Side-chain edits to a minibinder against a TIGR02266 family protein

The target is a TIGR02266 family protein from a Deltaproteobacteria bacterium, possibly a single domain of it. Its binding site spans several strands, the neighbouring loops and part of a helix, and mixes exposed hydrophobic side chains with charged ones. Nothing here has been tested at the bench: all structures and effects on binding are model predictions.

Target sequence: MPGLEQRQHPRFQTRIFGVFAADIDVNETEMLMTNLSLGGAFVRTDEPAPPGSTVTLRFYLPTEDTPVSVIGEVVWWRPSAEQGEPGMGVKFVQGRQEDFEKLKHYITLLVEQELFHDKT

Starting binder, 94 residues: DERARIIRAFLVVHRAYFRYLQENPGRRLSSDELVEALGEEVIQRVRRRLGISLEELVELGLSARVSRLSRFLREVDGFDFFIAIFEEAARQAQ

The two are predicted to dock like this:
Amino acid sequence: MPGLEQRQHPRFQTRIFGVFAADIDVNETEMLMTNLSLGGAFVRTDEPAPPGSTVTLRFYLPTEDTPVSVIGEVVWWRPSAEQGEPGMGVKFVQGRQEDFEKLKHYITLLVEQELFHDKT
Amino acid sequence: DERARIIRAFLVVHRAYFRYLQENPGRRLSSDELVEALGEEVIQRVRRRLGISLEELVELGLSARVSRLSRFLREVDGFDFFIAIFEEAARQAQ
């Protein structure tokens, strides 16, 4: 389905707290998700994983009682503060349908909320 | 553990803050005004969700102030309200 992969996902300036674990590591590291879309996010953390890593993200939307869990691939990184905020660009590659529906619901509400947040 | 309790408390407060924004488009209250409007309900909801006393909530607030977790939480909208909830709990416990 090449056409589906070429659609752009709009990104929203949001700040969502969560944790991630790289590869099969059971230890979770704190993170802040920013620049969020249905297809990915920038993950701000002092301990980013290198490009090509698989990460499990677990993050807390204010619209849901349970965290959203997705599997992502690190596509680029900023490993140290000398180059700006440390972190990694993550593409979402796998997850449960119910988790992506939670994310979609939240993004829909962000669109509504953004229409009134001092744009006028 | 204590880190998990801080996260759970934050989530309750963040949810209340987000819901307020959805229900009051275009209106922005300060943290003090939010505490006056929502504080008692949010304090009781945090206590109920975590199964803790008011004094334990005050202690959790002290821990939250020194936690490395707060480096990330302070960037989330509603963090000032989250801190103000702990301050209000401390006032009630006096």
């Amino acid at each position: 389905m090449p056409g589906l992969e070429q659609r752009q996902h709009p990104r929203f300036q949001t700040r969502i707290f969560g944790v991630f674990a790289a590869d099969i590591d059971v230890n979770e590291t704190e993170m802040l998700m920013t620049n969020l879309s249905l297809g990915g996010a920038f993950v701000r953390t002092d301990e980013p994983a290198p490009p090509g890593s698989t990460v499990t993200l677990r993050f807390y939307l204010p619209t849901e009682d349970t965290p959203v869990s997705v599997i992502g691939e690190v596509v680029w990184w900023r490993p140290s503060a000398e180059q700006g905020e440390p972190g990694m660009g993550v593409k979402f590659v796998q997850g449960r349908q119910e988790d992506f529906e939670k994310l979609k619901h939240y993004i829909t509400l962000l669109v509504e909320q953004e229409l009134f947040h001092d744009k006028t | 553990d204590e880190r998990a309790r801080i996260i759970r408390a934050f989530l309750v407060v963040h949810r209340a803050y987000f819901r307020y924004l959805q229900e009051n488009p275009g209106r922005r209250l300060s943290s003090d005004e939010l505490v006056e409007a929502l504080g008692e309900e949010v304090i009781q909801r945090v206590r109920r969700r975590l199964g803790i006393s008011l004094e334990e909530l005050v202690e959790l607030g002290l821990s939250a102030r020194v936690s490395r977790l707060s480096r990330f939480l302070r960037e989330v909208d509603g963090f000032d309200f989250f801190i103000a909830i702990f301050e209000e709990a401390a006032r009630q416990a006096q």

At the start, the binder's first helix lies along target Phe17, Tyr60 and the loop from Pro62 to Asp65. A binder loop, around Leu69 to Glu75, covers target Phe17 and Glu30 to Leu32 and forms salt bridges nearby. Each trial edits the baseline, meaning the best design so far, and is compared with it. Edits are carried forward only where stated.

Trial 1. L11F/F18S/P25Y/E75S is predicted to impair binding severely. The variant cannot be placed reliably on the target, so only the old contacts are informative. Binder Leu11 rests on target Tyr60, Phe18 on Pro62, Thr63, Tyr106 and Leu109, and Pro25 on Phe116, while binder Glu75 pairs with target Arg15 and Arg44. Serine can replace neither an aromatic surface nor a negative charge, but the blame cannot be assigned to one edit.

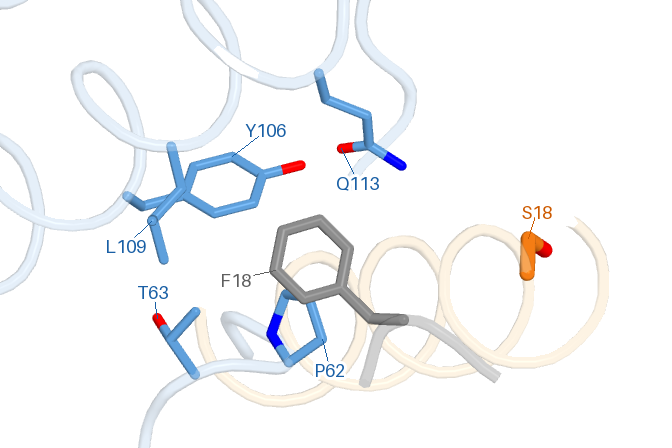
F18S laid onto the earlier pose near target Pro62, Thr63, Tyr106 and Leu109, with the old side chain gray, the new one orange and target residues blue. Only one of the repeated predictions is pictured each time, with dashes for its possible hydrogen bonds; the discussion ignores those that don't recur across predictions.

Trial 2. With R15D/G26S, predicted affinity is far lower, and no dependable pose emerges. In the baseline, binder Arg15 forms a salt bridge with target Asp65 and a hydrogen bond to the Glu64 backbone, whereas binder Gly26 has no stable contact. An aspartate facing this acidic loop is probably repelled, although the edits are not tested separately.

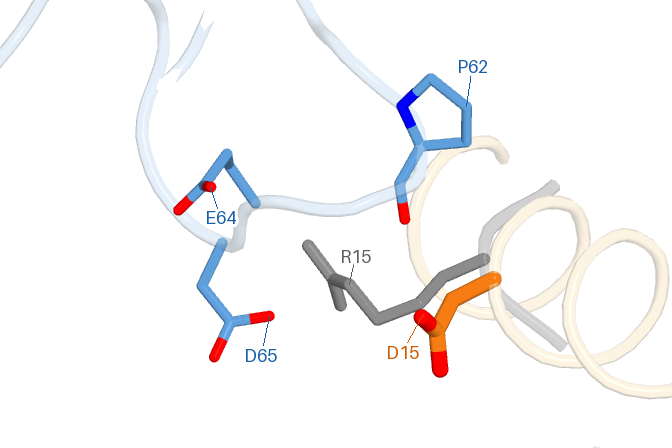
R15D beside target Pro62, Glu64 and Asp65.

Trial 3. F18L/L69R is predicted to diminish binding greatly, leaving the binder's position uncertain. Leucine offers less surface than binder Phe18 to the patch around target Pro62 and Leu109. In the binder loop, arginine puts a charge where Leu69 lies against target Phe17 and Glu30. Either change could spoil the packing.

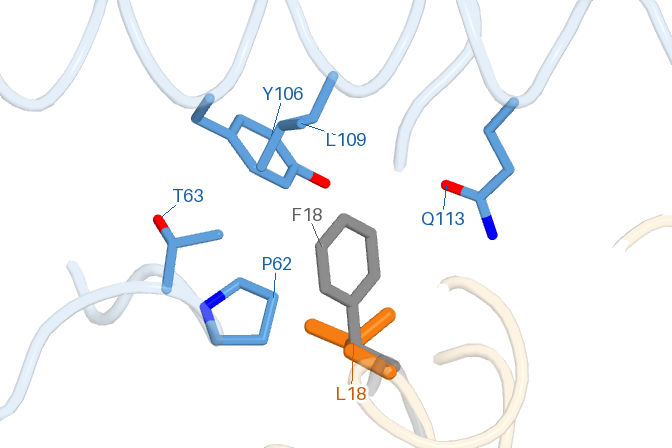
F18L laid onto the earlier pose, with target Pro62, Thr63, Tyr106 and Leu109.

Trial 4. The pair F18A/L21I is predicted to be very harmful, again without a credible pose. Binder Leu21 only grazes target Gln113, while Phe18 is well packed between the target's loop and helix. Cutting that ring back to a methyl group is the likelier cause, though isoleucine may also suit the binder helix less well.

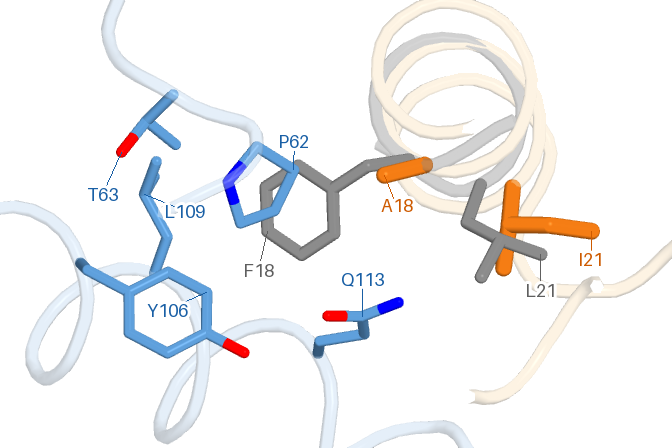
F18A/L21I laid onto the earlier pose, with target Pro62, Tyr106, Leu109 and Gln113.

Trial 5. Predicted affinity is lower for I7V/F72M. The shorter Val7 in the first helix keeps target Phe17 but no longer reaches Tyr60. Binder Met72 retains the contacts of Phe72 with target Phe17, Glu30 and Met31 and adds Leu32, yet a flexible chain may fill this space less well than a ring. Binder Arg71 also loses its salt bridge to target Asp46, and Pro25 leaves target Phe116.

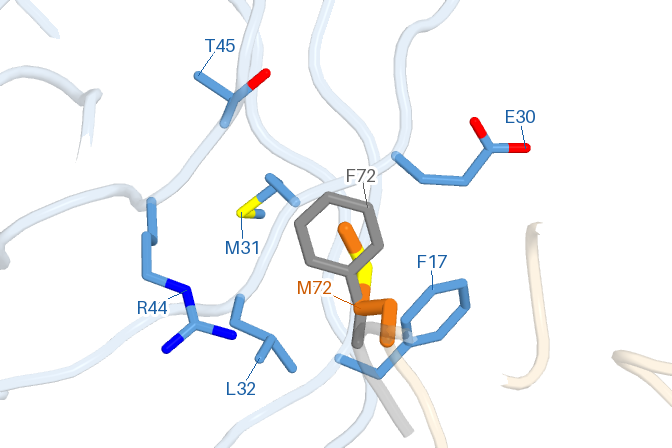
F72M among target Phe17, Glu30, Met31 and Leu32.

Trial 6. E2V is predicted to improve binding, and the variant becomes the baseline. Position 2, at the start of the first helix, has no lasting target contact before or after, so the effect appears indirect. In the binder loop, Ser70 gains packing against target Phe17 and a hydrogen bond to Glu30, while Leu69 releases both residues. The contacts do not show why this distant edit helps.

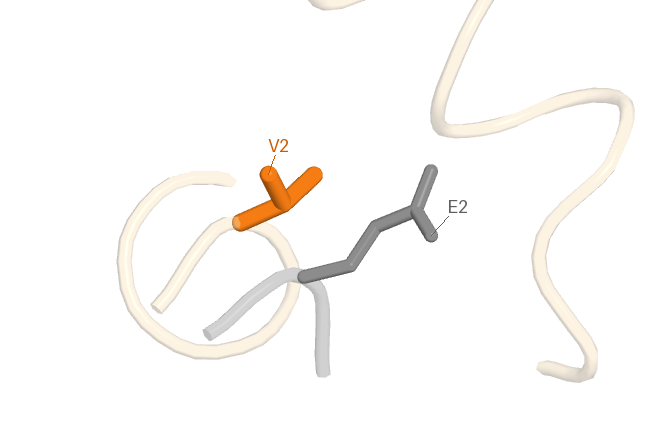
E2V, with no target residue close enough to be drawn.

Trial 7. R3W/F18Y/L73F/D77Y is predicted to impair binding heavily, and no trustworthy pose results. Tryptophan removes the salt bridge between binder Arg3 and target Glu30. Tyr18 adds a hydroxyl at a largely nonpolar patch, Phe73 adds bulk against target Phe17, and Tyr77 replaces an acid on the fringe of target Arg15. Crowding and lost charge pairing are both plausible.

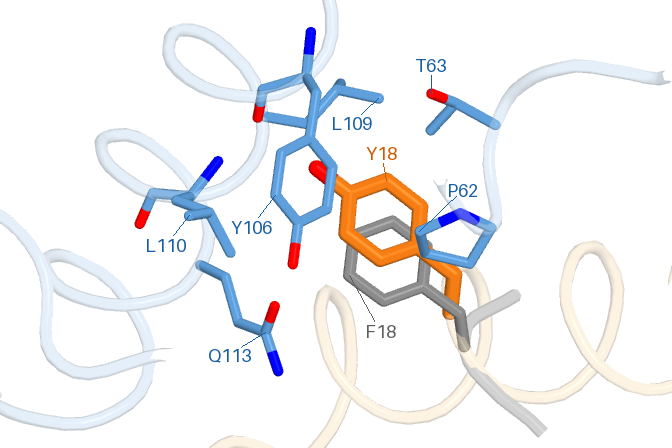
F18Y laid onto the earlier pose, with target Pro62, Tyr106, Leu109 and Leu110.

Trial 8. For R3Y/F18L/L73Y/E75D, predicted affinity falls sharply and the pose is unresolved. Binder positions 3, 18 and 73 are disturbed again. In addition, binder Glu75 lies on target Leu32 and pairs with Arg44, which the shorter aspartate may struggle to reach. Every variant so far that replaces Phe18 fares badly, but each carries other edits too.

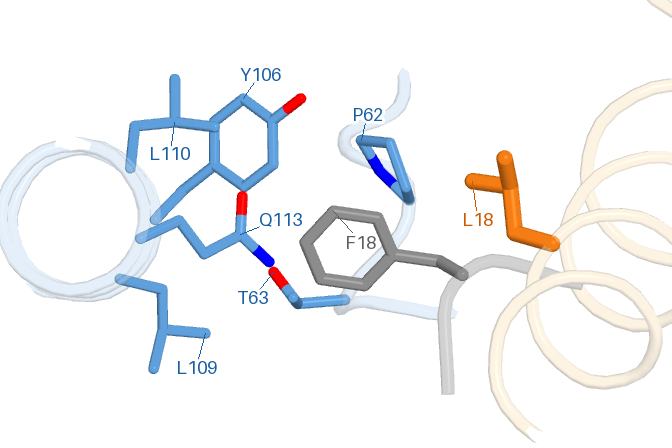
F18L near target Pro62, Thr63, Tyr106, Leu109 and Leu110.

Trial 9. I7M/R8E/H14Q/R15F is predicted to boost binding, and all four first-helix edits are carried forward. Binder Met7 packs against target Phe17 and Tyr60, where Ile7 in the baseline only brushes Phe17. Gln14 keeps the contact with target Pro62 and adds a hydrogen bond to the Tyr60 backbone. Phe15 trades the salt bridge with target Asp65 for packing on Thr63 and Glu64, while binder Arg49 gains a hydrogen bond to the Asp65 backbone. Position 8 remains out of steady contact. The edits share the credit, but position 15 evidently need not be positive.

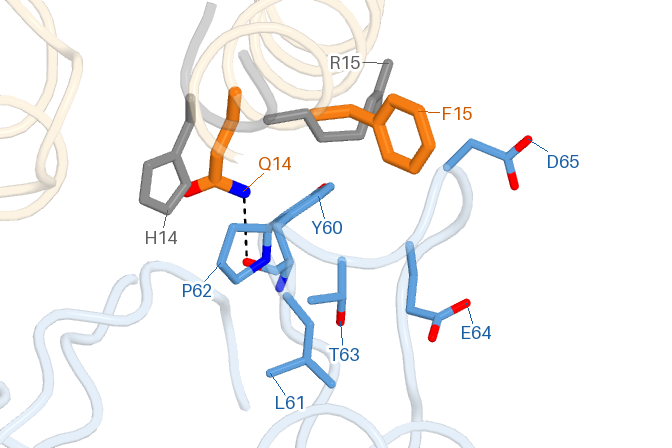
R15F and H14Q along the target segment from Tyr60 to Asp65.

Trial 10. V76A alone is predicted to diminish binding greatly. Val76, in the binder loop, packs against target Phe17, whereas alanine only skims Arg15, Phe17 and Leu32. Binder Gln14 also loses its hydrogen bond to target Tyr60, and new contacts elsewhere do not compensate. Valine's branched side chain may help seat the loop on this hydrophobic surface.

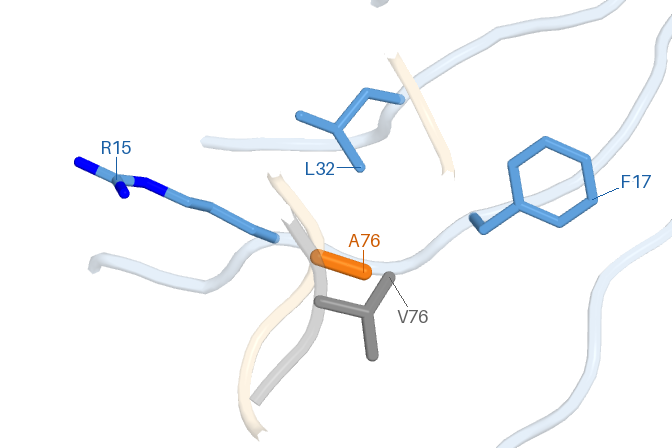
V76A facing target Arg15, Phe17 and Leu32.

Trial 11. L11M/D77A is predicted to be harmful. The binder shifts: Leu11 contacts target Tyr60, Asp65 and Thr66, but Met11 lies on Phe17, Gly18, Val19 and Tyr60. Ala77 gives up the salt bridge from binder Asp77 to target Arg15, and binder Gln14 loses its hold on target Tyr60 and Pro62. These losses seem to outweigh a new pairing of binder Glu8 with target Arg58.

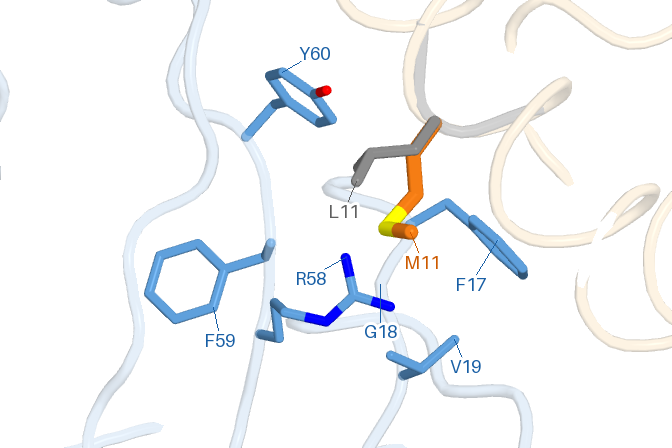
L11M, with the old binder laid onto the new pose, near target Phe17, Gly18, Val19 and Tyr60.

Trial 12. Predicted affinity is much lower with M7F/L73V/E75W/V76L, for which no reliable placement is found. Binder Met7, Leu73 and Val76 all contact target Phe17, so the edits reshape its surroundings from several sides at once. Tryptophan also removes the charge that pairs binder Glu75 with target Arg44. The individual effects cannot be separated.

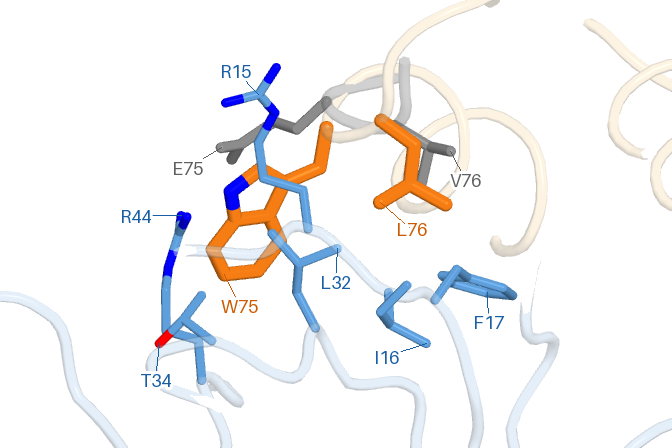
E75W/V76L laid onto the earlier pose, with target Arg15, Phe17, Leu32 and Arg44.

Trial 13. R71M/D77E is predicted to impair binding severely, with no convincing pose. Binder Arg71 bridges to target Asp46 and Glu85, despite lying near the like charge of Arg44, and methionine cannot make those pairs. Glu77 keeps the charge with which Asp77 engages target Arg15 but is longer. Losing the arginine is the more obvious cost, though it is not isolated.

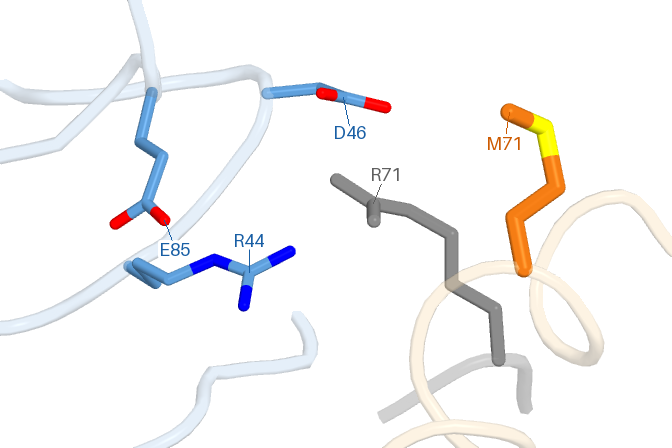
R71M beside target Arg44, Asp46 and Glu85.

Trial 14. L11G/R19A is predicted to be helpful and gives a new baseline. Binder Gly11 makes only glancing contact where Leu11 packs on target Tyr60, Asp65 and Thr66, and position 19 has no stable contact either way. Binder Met7 now reaches target Val19, Phe10 reaches Phe17 and Phe18 reaches Leu109, although Phe18 leaves Tyr106 and Val76 leaves Phe17. Removing bulk may let the first helix settle better, but the share of each edit is unknown.

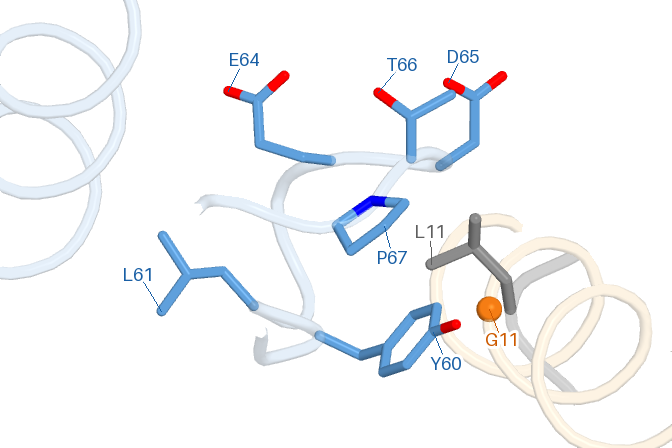
L11G near target Tyr60, Glu64, Asp65 and Thr66.

Trial 15. M7I/Q14H/F15R/F72L, which includes three reversions, is predicted to diminish binding greatly. Binder Ile7 loses the packing of Met7 on target Phe17, Val19 and Tyr60, and His14 lacks the hydrogen bond to the Tyr60 backbone. Binder Arg15 regains its salt bridge with target Asp65, while Arg49 loses its own. Leu72 covers less than Phe72, dropping target Glu30 and Thr45. Both the helix and the loop thus appear less well seated.

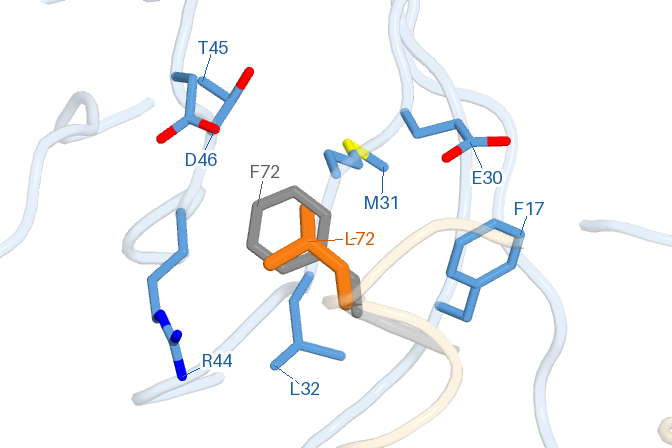
F72L among target Phe17, Glu30, Met31, Leu32, Arg44 and Thr45.

Trial 16. R49N is predicted to be harmless, leaving binding about the same, and is not kept. Arg49, on the binder's second helix, forms a salt bridge and a backbone hydrogen bond with target Asp65, which asparagine scarcely reaches. The pairing appears dispensable, perhaps because water competes for it.

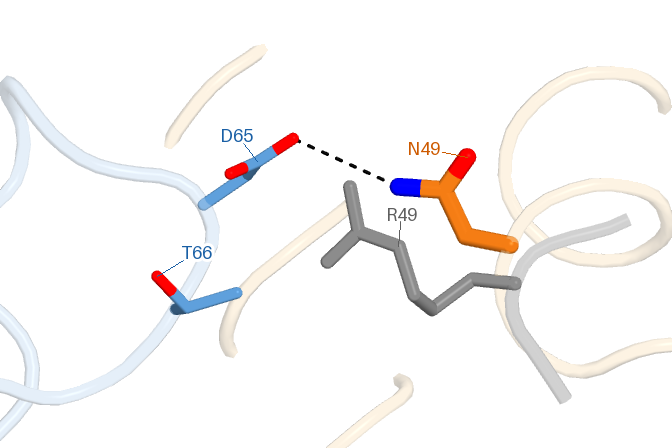
R49N next to target Asp65 and Thr66.

Trial 17. With A4E/F72Y, predicted affinity is essentially unchanged, and the baseline stands. Binder Ala4 has no steady contact, whereas Glu4 pairs with target Arg58 but sits near the like-charged Glu28, effects that may cancel. Binder Tyr72 preserves the packing of Phe72 and adds a hydrogen bond to the target's Asp46 backbone. Either aromatic ring seems to fit.

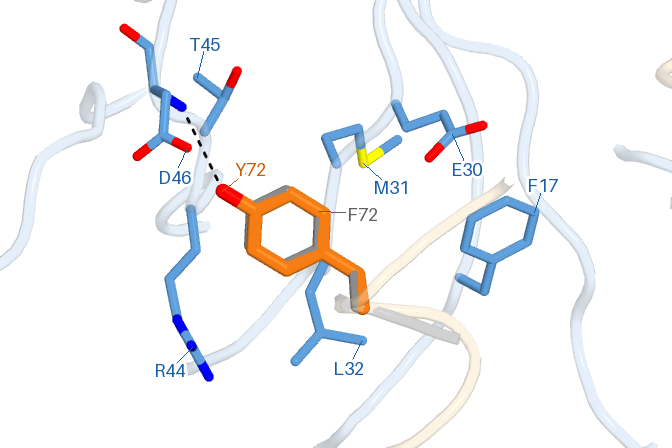
F72Y among target Phe17, Glu30, Leu32, Arg44, Thr45 and Asp46.

The best design is the variant from trial 14, carrying E2V/I7M/R8E/L11G/H14Q/R15F/R19A. Its predicted affinity is far higher than that of the starting binder, and its interface is modelled with confidence.

Final sequence: DVRARIMEAFGVVQFAYFAYLQENPGRRLSSDELVEALGEEVIQRVRRRLGISLEELVELGLSARVSRLSRFLREVDGFDFFIAIFEEAARQAQ

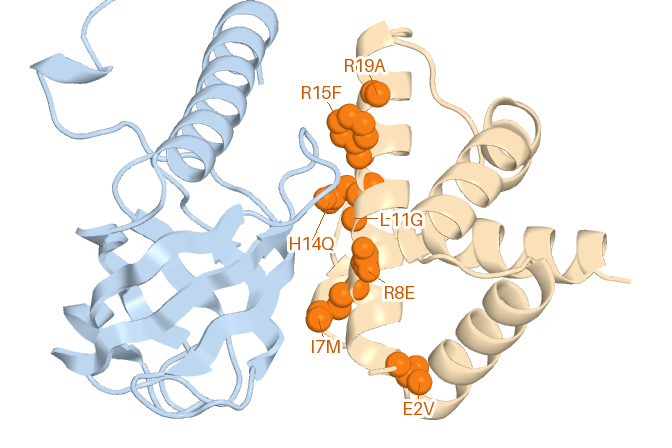
The final complex, with the target pale blue, the binder pale orange and side chains that differ from the start as orange spheres.

The predictions favor hydrophobic cover for target Phe17 and Tyr60, supplied by binder Met7 and Phe10 from the helix and, for Phe17, by Leu73 and an aromatic residue at 72 from the loop. Along the target's Tyr60 to Asp65 segment, they favor a glutamine at binder position 14 that bonds to the backbone, and phenylalanines at 15 and 18, the latter also reaching target Leu109. Glycine at 11 and valine at 2 accompany predicted gains, probably indirectly.

Around this core, the favored design matches charges: binder Arg3 with target Glu30, Arg71 with Asp46 and Glu85, Glu75 with Arg44, and Asp77 with Arg15. The bridge from binder Arg49 appears optional. The predictions argue against shrinking binder Val76 to alanine and, on evidence from combined edits only, against replacing Phe18, placing an acid at 15, losing the ring at 72 or removing the loop's paired charges.